User: The target is RNA polymerase sigma-70 factor from Chitinophaga.

Target sequence: MHTEKDDLVKAVAKGNIKAFNQLFEEFYAPLFYYSYNLVQDKEEAKDIVLTALYKGWERREQFLQYQHIKSFLYLVVRNAGLNFLKKEQHSATRMQELSLTAELHTQEDDYLATEAEVLKKVFKAIDELPKKCREVFKLSYLENKSVQEIADLLQITPSNVSAQRHRALSLLRLALAESPFALLYLYIHIIGH

Starting minibinder: SEELKELKKELRKAAREFIRLYREIRRKKKEGEEITEEEKEKYQKAAEKFIDLLFEYLEKSNQ

In silico complex, binder last:
């Protein structure tokens, strides 16, 4: 069960800062999207992720396997996001979205390890989109830009934006068709606001 | 729009049902219980319904 990623975690446990920077680069984007889905506030999501990564560093000696630190990081982000929402008085709709997350995530260490692999599959599918439709997808669904805003940013027509968005959705549906759980994760953790 | 709000409501309902069935299957596998063909079909249909609604929502929601 030893992997290149397990070797990375062992190096982090020994205090290797370069190994930690590699781990940081691997986890930052998935954790940020997960955090942003929870809190719907870009600056707070950033702070939550950075705090989680810092806590991972503090507890680095406790992690012997990649899956252990991965599960820990997602747990820290989830708990911080929920605490933020409790303090901010959020709508019934937002609390229903948190309920879906809670229903999905209760009771399983195996689940936390699976969650990270599912999110990695989702990001791989997004990254494998052709460049233009990938850009339109990210601006549309991750940054919530309007068709006109995207057209202006990319210097293309609004009609082209709509076509690229449709193409991106068609390709993602095909790429993840046999992974309905990955599509659920895309909805809940990446898009679902 | 009101139509988009209703579609999102149906999508959320489908997601919840898919999650419920996924968790039941996972619980049975963990406990060594048999999963019937009826249960597998129900899970698969719930997944398909969720996927259909998800992409309908995504196509309509960012226009």
């Amino acid at each position: 069960m030893h992997t290149e990623k397990d070797d990375l975690v062992k190096a982090v446990a020994k205090g290797n800062i370069k190994a930690f920077n590699q781990l940081f680069e691997e986890f930052y984007a998935p954790l940020f999207y997960y955090s942003y889905n929870l809190v719907q506030d870009k600056e707070e999501a950033k702070d939550i992720v950075l705090t989680a990564l810092y806590k991972g560093w503090e507890r680095r000696e406790q992690f012997l396997q990649y899956q252990h630190i991965k599960s820990f990081l997602y747990l820290v982000v989830r708990n911080a996001g929920l605490n933020f929402l409790k303090k901010e008085q959020h709508s019934a709709t937002r609390m229903q979205e948190l309920s879906l997350t809670a229903e999905l995530h209760t009771q399983e260490d195996d689940y936390l390890a699976t969650e990270a692999e599912v999110l990695k599959k989702v990001f791989k599918a997004i990254d494998e989109l052709p460049k233009k439709c990938r850009e339109v997808f990210k601006l549309s669904y991750l940054e919530n830009k309007s068709v006109q805003e995207i057209a202006d940013l990319l210097q293309i027509t609004p009609s082209n934006v709509s076509a690229q968005r449709h193409r991106a959705l068609s390709l993602l549906r095909l790429a993840l068709a046999e992974s309905p759980f990955a599509l659920l994760y895309l909805y809940i953790h990446i898009i679902g606001h | 729009s009101e139509e988009l709000k209703e579609l999102k409501k149906e999508l959320r309902k489908a997601a919840r049902e898919f999650i419920r069935l996924y968790r039941e299957i996972r619980r049975k596998k963990k406990e060594g219980e048999e999963i019937t063909e009826e249960e597998k079909e129900k899970y698969q249909k719930a997944a398909e319904k969720f996927i259909d609604l998800l992409f309908e929502y995504l196509e309509k929601s960012n226009q």

All structures and binding outcomes here are computed predictions, not laboratory measurements.

What do the binder mutations R12Y, I51F and E59V do together?

Model: They cause a large predicted loss. In the parent sequence, R12 forms a salt bridge with target E97, I51 rests on target P180 and L183, and E59 hydrogen-bonds to target H166. The mutant cannot be placed reliably, so the cause is unclear.

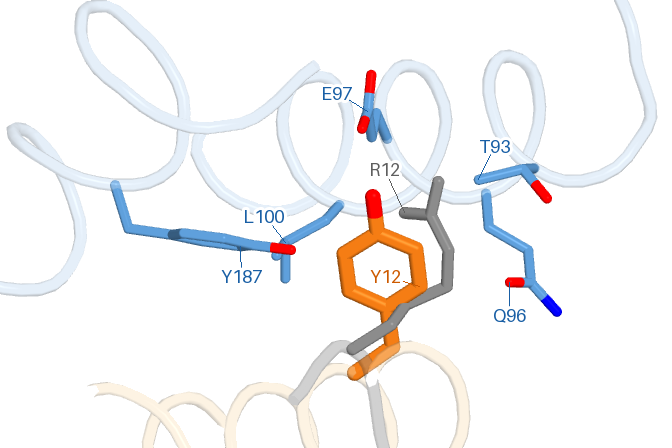
Binder R12Y near target Q96, E97 and L100, with the old side chain gray, the new one orange and target residues blue. Throughout, dashed lines are the polar contacts of just the one model drawn; the text goes by what most predictions agree on, which may be fewer bonds.

User: What about F50I, L54D and N62Y?

Model: Predicted binding is greatly reduced, with no dependable pose. Binder F50 and L54 normally cover target L183 and Y187. Burying a charged aspartate there is probably costly, though the other mutations may contribute.

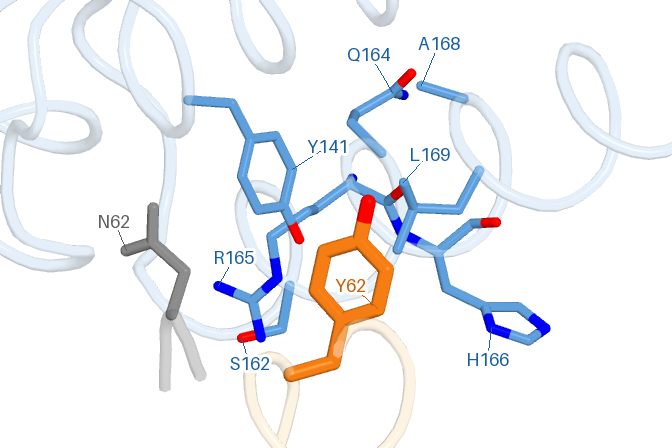
Binder N62Y, overlaid on the parent's pose, near target Y141, R165 and H166.

User: And R26M alone?

Model: Predicted binding is essentially unchanged, so the parent sequence stays. The arginine only grazes target Y111 and the methionine finds no lasting partner, suggesting a peripheral position.

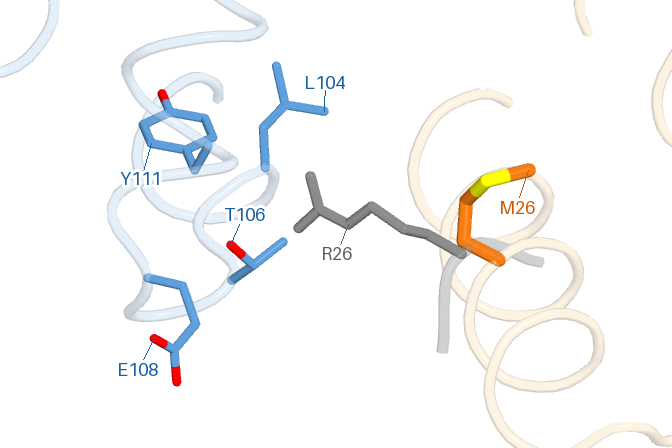
Binder R26M near target E108 and Y111.

User: How do R12Y, R16H and N62L fare?

Model: The modelled interaction stays about level, and they are not kept. Salt bridges to target E97 and E103 become hydrogen bonds from binder Y12 and H16. Binder L62 trades backbone hydrogen bonds for packing against target R165, H166 and L169, while binder L58 loses target Y141. Gains and losses may cancel. R12Y is tolerated here, so it is unlikely to explain the first design's loss alone.

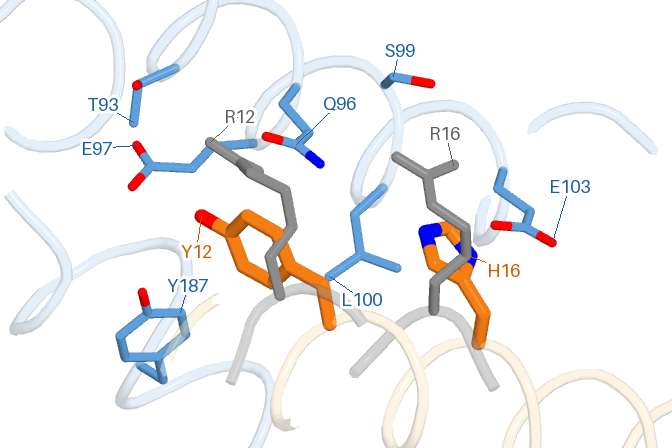
Binder R12Y and R16H near target E97, L100 and E103.

User: What happens with R12N, A47F and L58Y?

Model: This design is a far poorer predicted binder. In the parent sequence, A47 sits against target P180, and L58 fits among target Y141, L169 and I191. Aromatic rings may crowd these sites, but there is no trustworthy pose to confirm it.

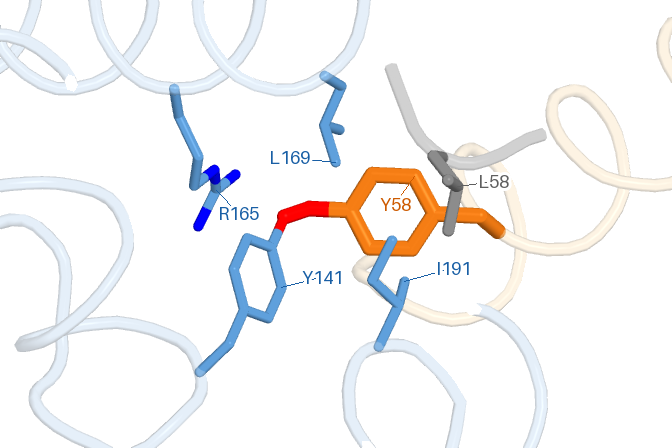
Binder L58Y near target Y141, L169 and I191.

User: And A15D, F50V and I51W?

Model: The modelled interaction gets much weaker, and the binder's placement is uncertain. A15D puts a charge where alanine meets target Y187, while F50V shrinks and I51W enlarges side chains touching target L183. Any of these could spoil the hydrophobic fit.

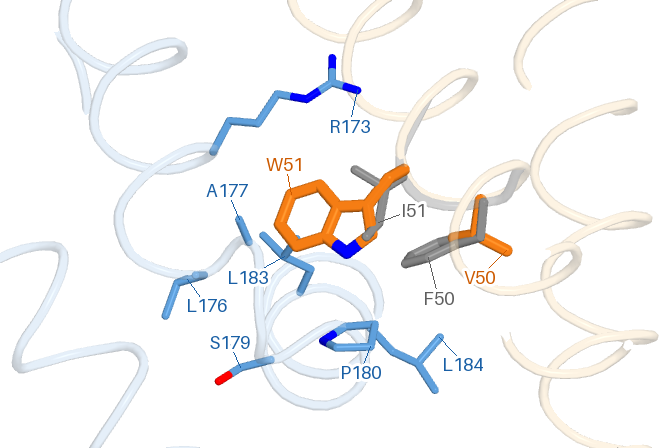
Binder I51W and F50V, overlaid on the parent's pose, near target P180, L183 and L184.

User: What do F18L, F50W and L54T give?

Model: A large predicted loss, with no reliable complex. The original residues together cover target P180, F181, L183, L184 and Y187. Leucine and tryptophan change the shape of the binder's surface and threonine makes it more polar, but their effects cannot be separated.

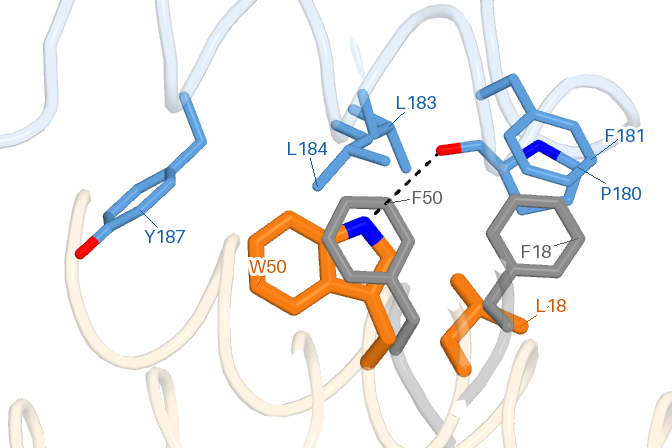
Binder F50W and F18L near target F181, L184 and Y187.

User: How about R16V, I19V and R23L?

Model: Predicted binding is reduced. Binder R16 and R23 make polar contacts with target E103, whereas their replacements find no lasting partners. The shorter V19 keeps target L184 but loses L100, E103 and L104, and binder R12 loses its salt bridge to target E97. The binder's first helix seems to need more reach.

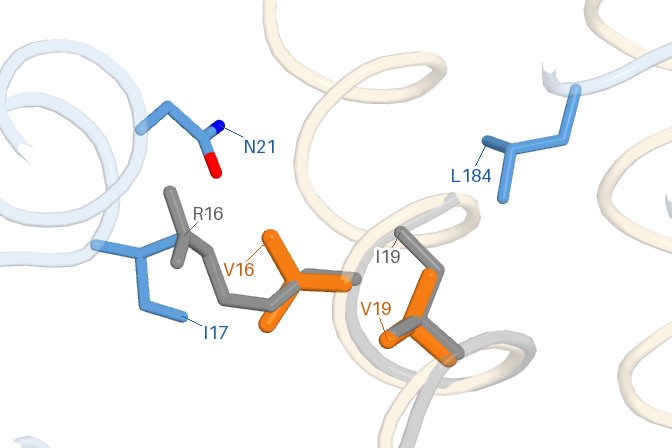
Binder I19V and R16V, with the old binder overlaid on the new pose, near target I17, N21 and L184.

User: What do L11H, L58Q and N62V do?

Model: Predicted binding falls sharply, leaving no credible pose. Binder L11 touches target Y187, and binder L58 lies among target Y141, L169 and I191. Polar replacements probably suit those surfaces poorly, though N62V may also matter.

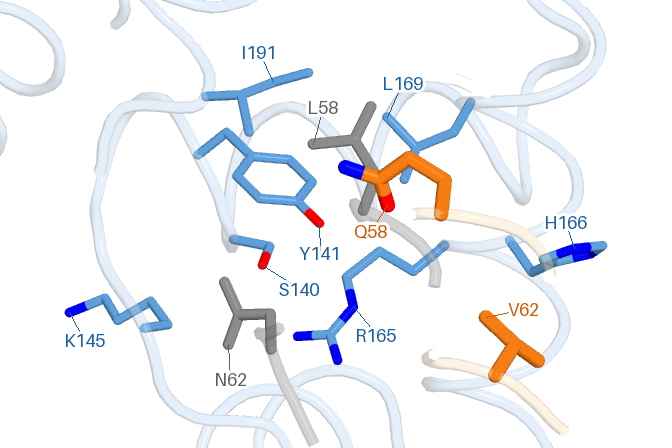
Binder L58Q and N62V near target Y141, R165 and L169.

User: What does Y22R do?

Model: It makes a better predicted binder, which becomes the parent sequence. Both tyrosine and arginine lie against target F181, as arginine's long hydrocarbon stem allows, and binder R12 stops packing against target Q96. The predicted gain belongs to this mutation, but the contacts do not explain it.

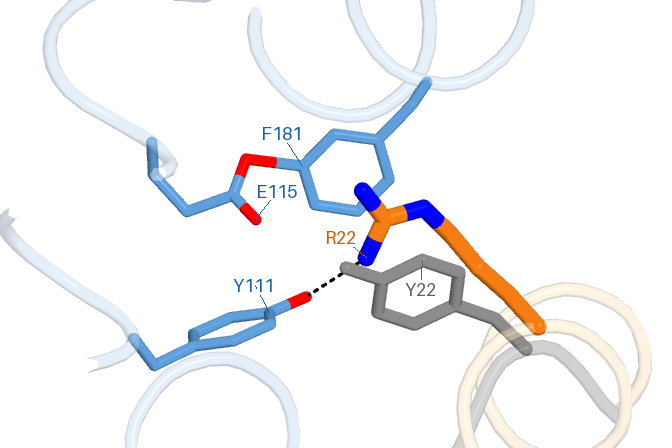
Binder Y22R near target Y111, E115 and F181.

User: What about R12H, R16L and F18Y?

Model: Predicted binding is improved, and all three are kept. Binder H12 exchanges a hydrogen bond to target Q96 for packing and a hydrogen bond with target Y187, which binder Y57 now touches too. Binder Y18 retains target P180 and F181 and hydrogen-bonds to the latter's backbone. These additions may outweigh the salt bridge to target E103 that R16L gives up.

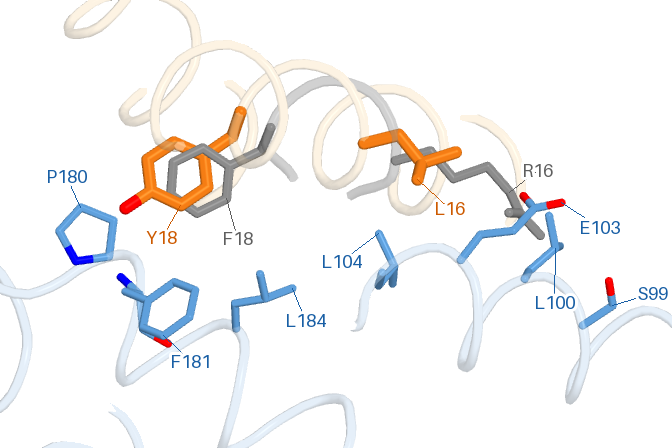
Binder F18Y and R16L near target E103, P180 and F181.

User: And I19L, S61K and N62G?

Model: The modelled interaction gets stronger, giving a new parent sequence. Binder L19 keeps target L104, F181 and L184 and adds E103 and Q107, perhaps because leucine branches farther out. Binder K61 leans on target Y141, while binder G62 takes over position 61's backbone hydrogen bond to target R165. No single mutation can be credited.

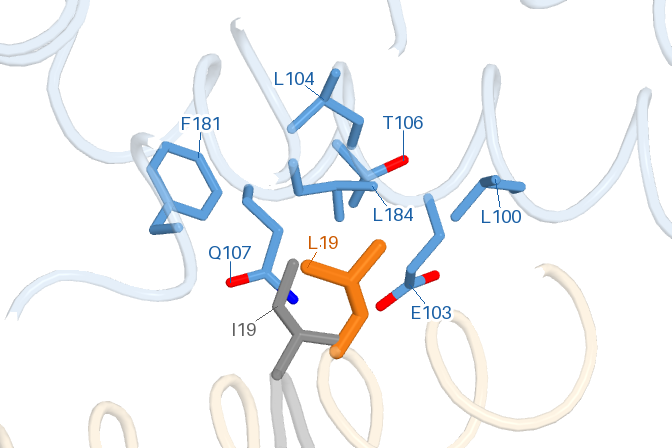
Binder I19L near target L104, Q107 and F181.

User: What follows from L54W, L58R and K61F?

Model: A large predicted loss, without a settled pose. Tryptophan may be too bulky where binder L54 meets target L183 and Y187, and L58R brings a charge toward target L169 and I191.

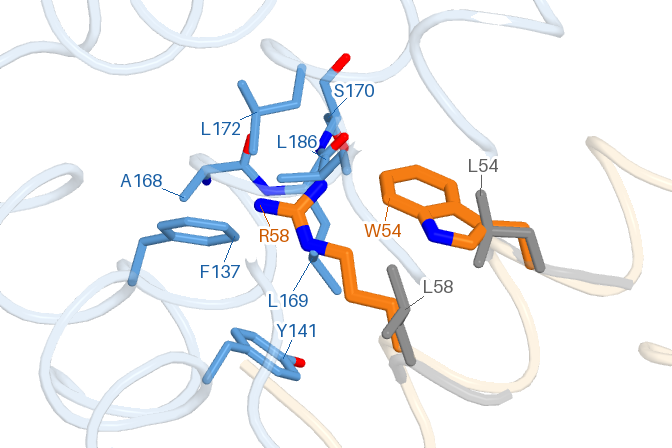
Binder L58R and L54W, overlaid on the parent's pose, near target Y141, L169 and L172.

User: How do R26M, K40M and I51V compare?

Model: Predicted binding is about the same, so none is kept. Binder M26 gains target Y111, binder M40 makes no stable contact, and binder V51 loses target R173 while retaining P180 and L183.

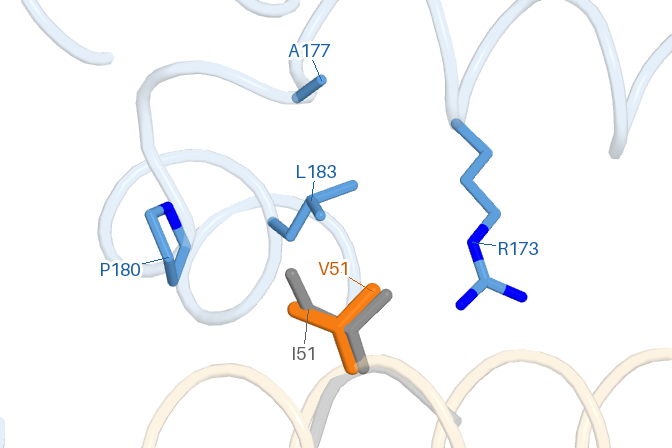
Binder I51V near target R173, P180 and L183.

User: What about K8L, L54A and E59D?

Model: The design is a much poorer predicted binder. K8L removes the salt bridge to target E97, and binder A54 no longer reaches target Y187. Binder D59 still pairs with target R165 but loses H166 and L169. Shorter side chains plausibly loosen the hold of both binder helices.

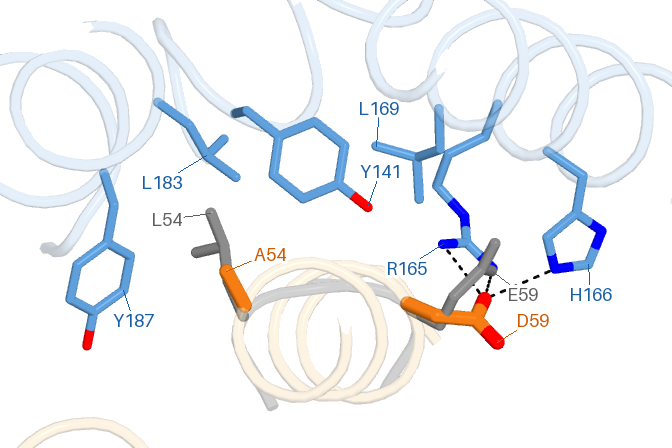
Binder E59D and L54A near target R165, H166 and Y187.

User: And K13L?

Model: There is no real predicted change, and the parent sequence stays. Either side chain merely brushes target Q96.

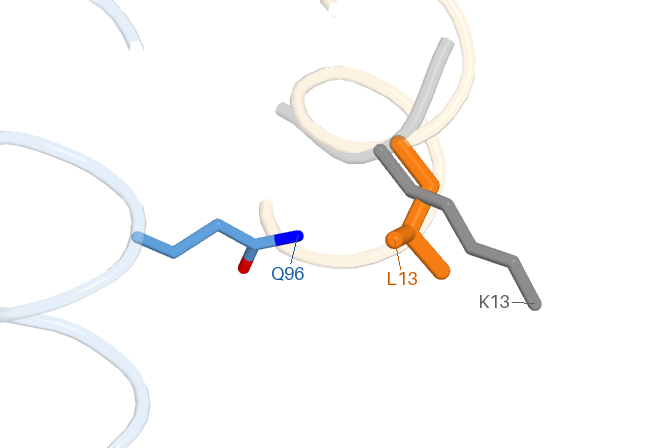
Binder K13L near target Q96.

User: What do L19K, Y57M and G62S do?

Model: The modelled interaction gets weaker. Of the leucine's partners, binder K19 keeps only target L184, and binder K8 and H12 lose target E97. Binder M57 still meets target Y187, and binder S62 touches target Y141 and R165, so the charge at position 19 is the likeliest cause, though not an isolated one.

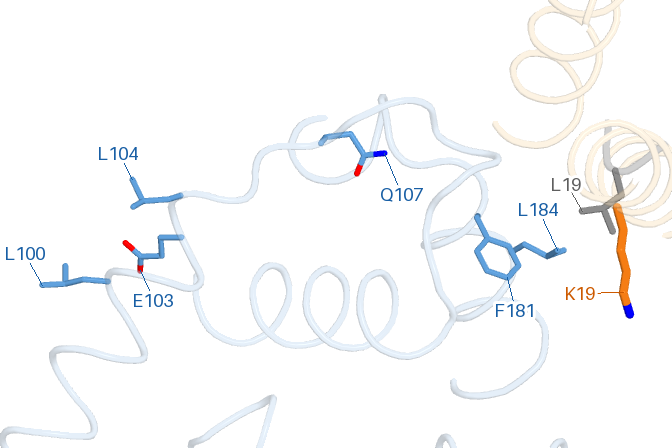
Binder L19K near target L104, F181 and L184.

User: Which design is best overall, and what does this target want?

Model: The best carries R12H, R16L, F18Y, I19L, Y22R, S61K and N62G. It is a far better predicted binder than the start, with a confidently modelled interface.

Final sequence: SEELKELKKELHKAALEYLRLRREIRRKKKEGEEITEEEKEKYQKAAEKFIDLLFEYLEKKGQ

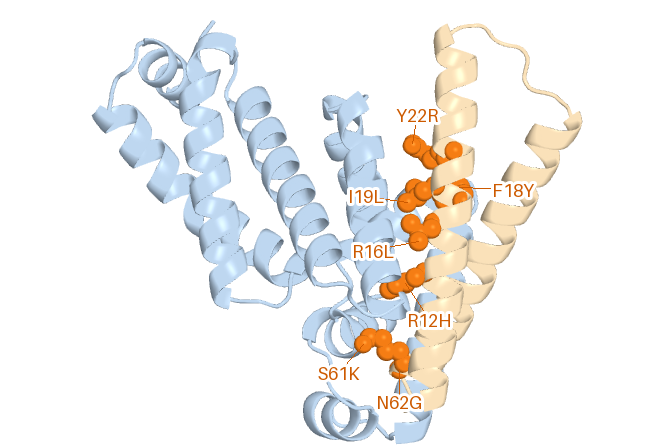
The final complex, with the target pale blue, the binder pale orange and side chains that differ from the start as orange spheres.

The predictions favor a hydrophobic face on the binder's second helix, with F50, I51, L54, F55 and L58 covering target L169, P180, L183, L184, Y187 and I191. On the first helix, they favor leucine at 19, arginine at 22, and rings that both pack and hydrogen-bond at 12 and 18, although of these only Y22R is tested alone. Around this core, binder K8, R23, D52 and E59 pair with target E97, E103, R173 and R165, respectively.

Avoid putting charged, polar or much bulkier residues into the hydrophobic core, or shortening several contact residues together, since such combinations bring predicted losses. The mutations tried at binder positions 13, 26 and 40 make little predicted difference.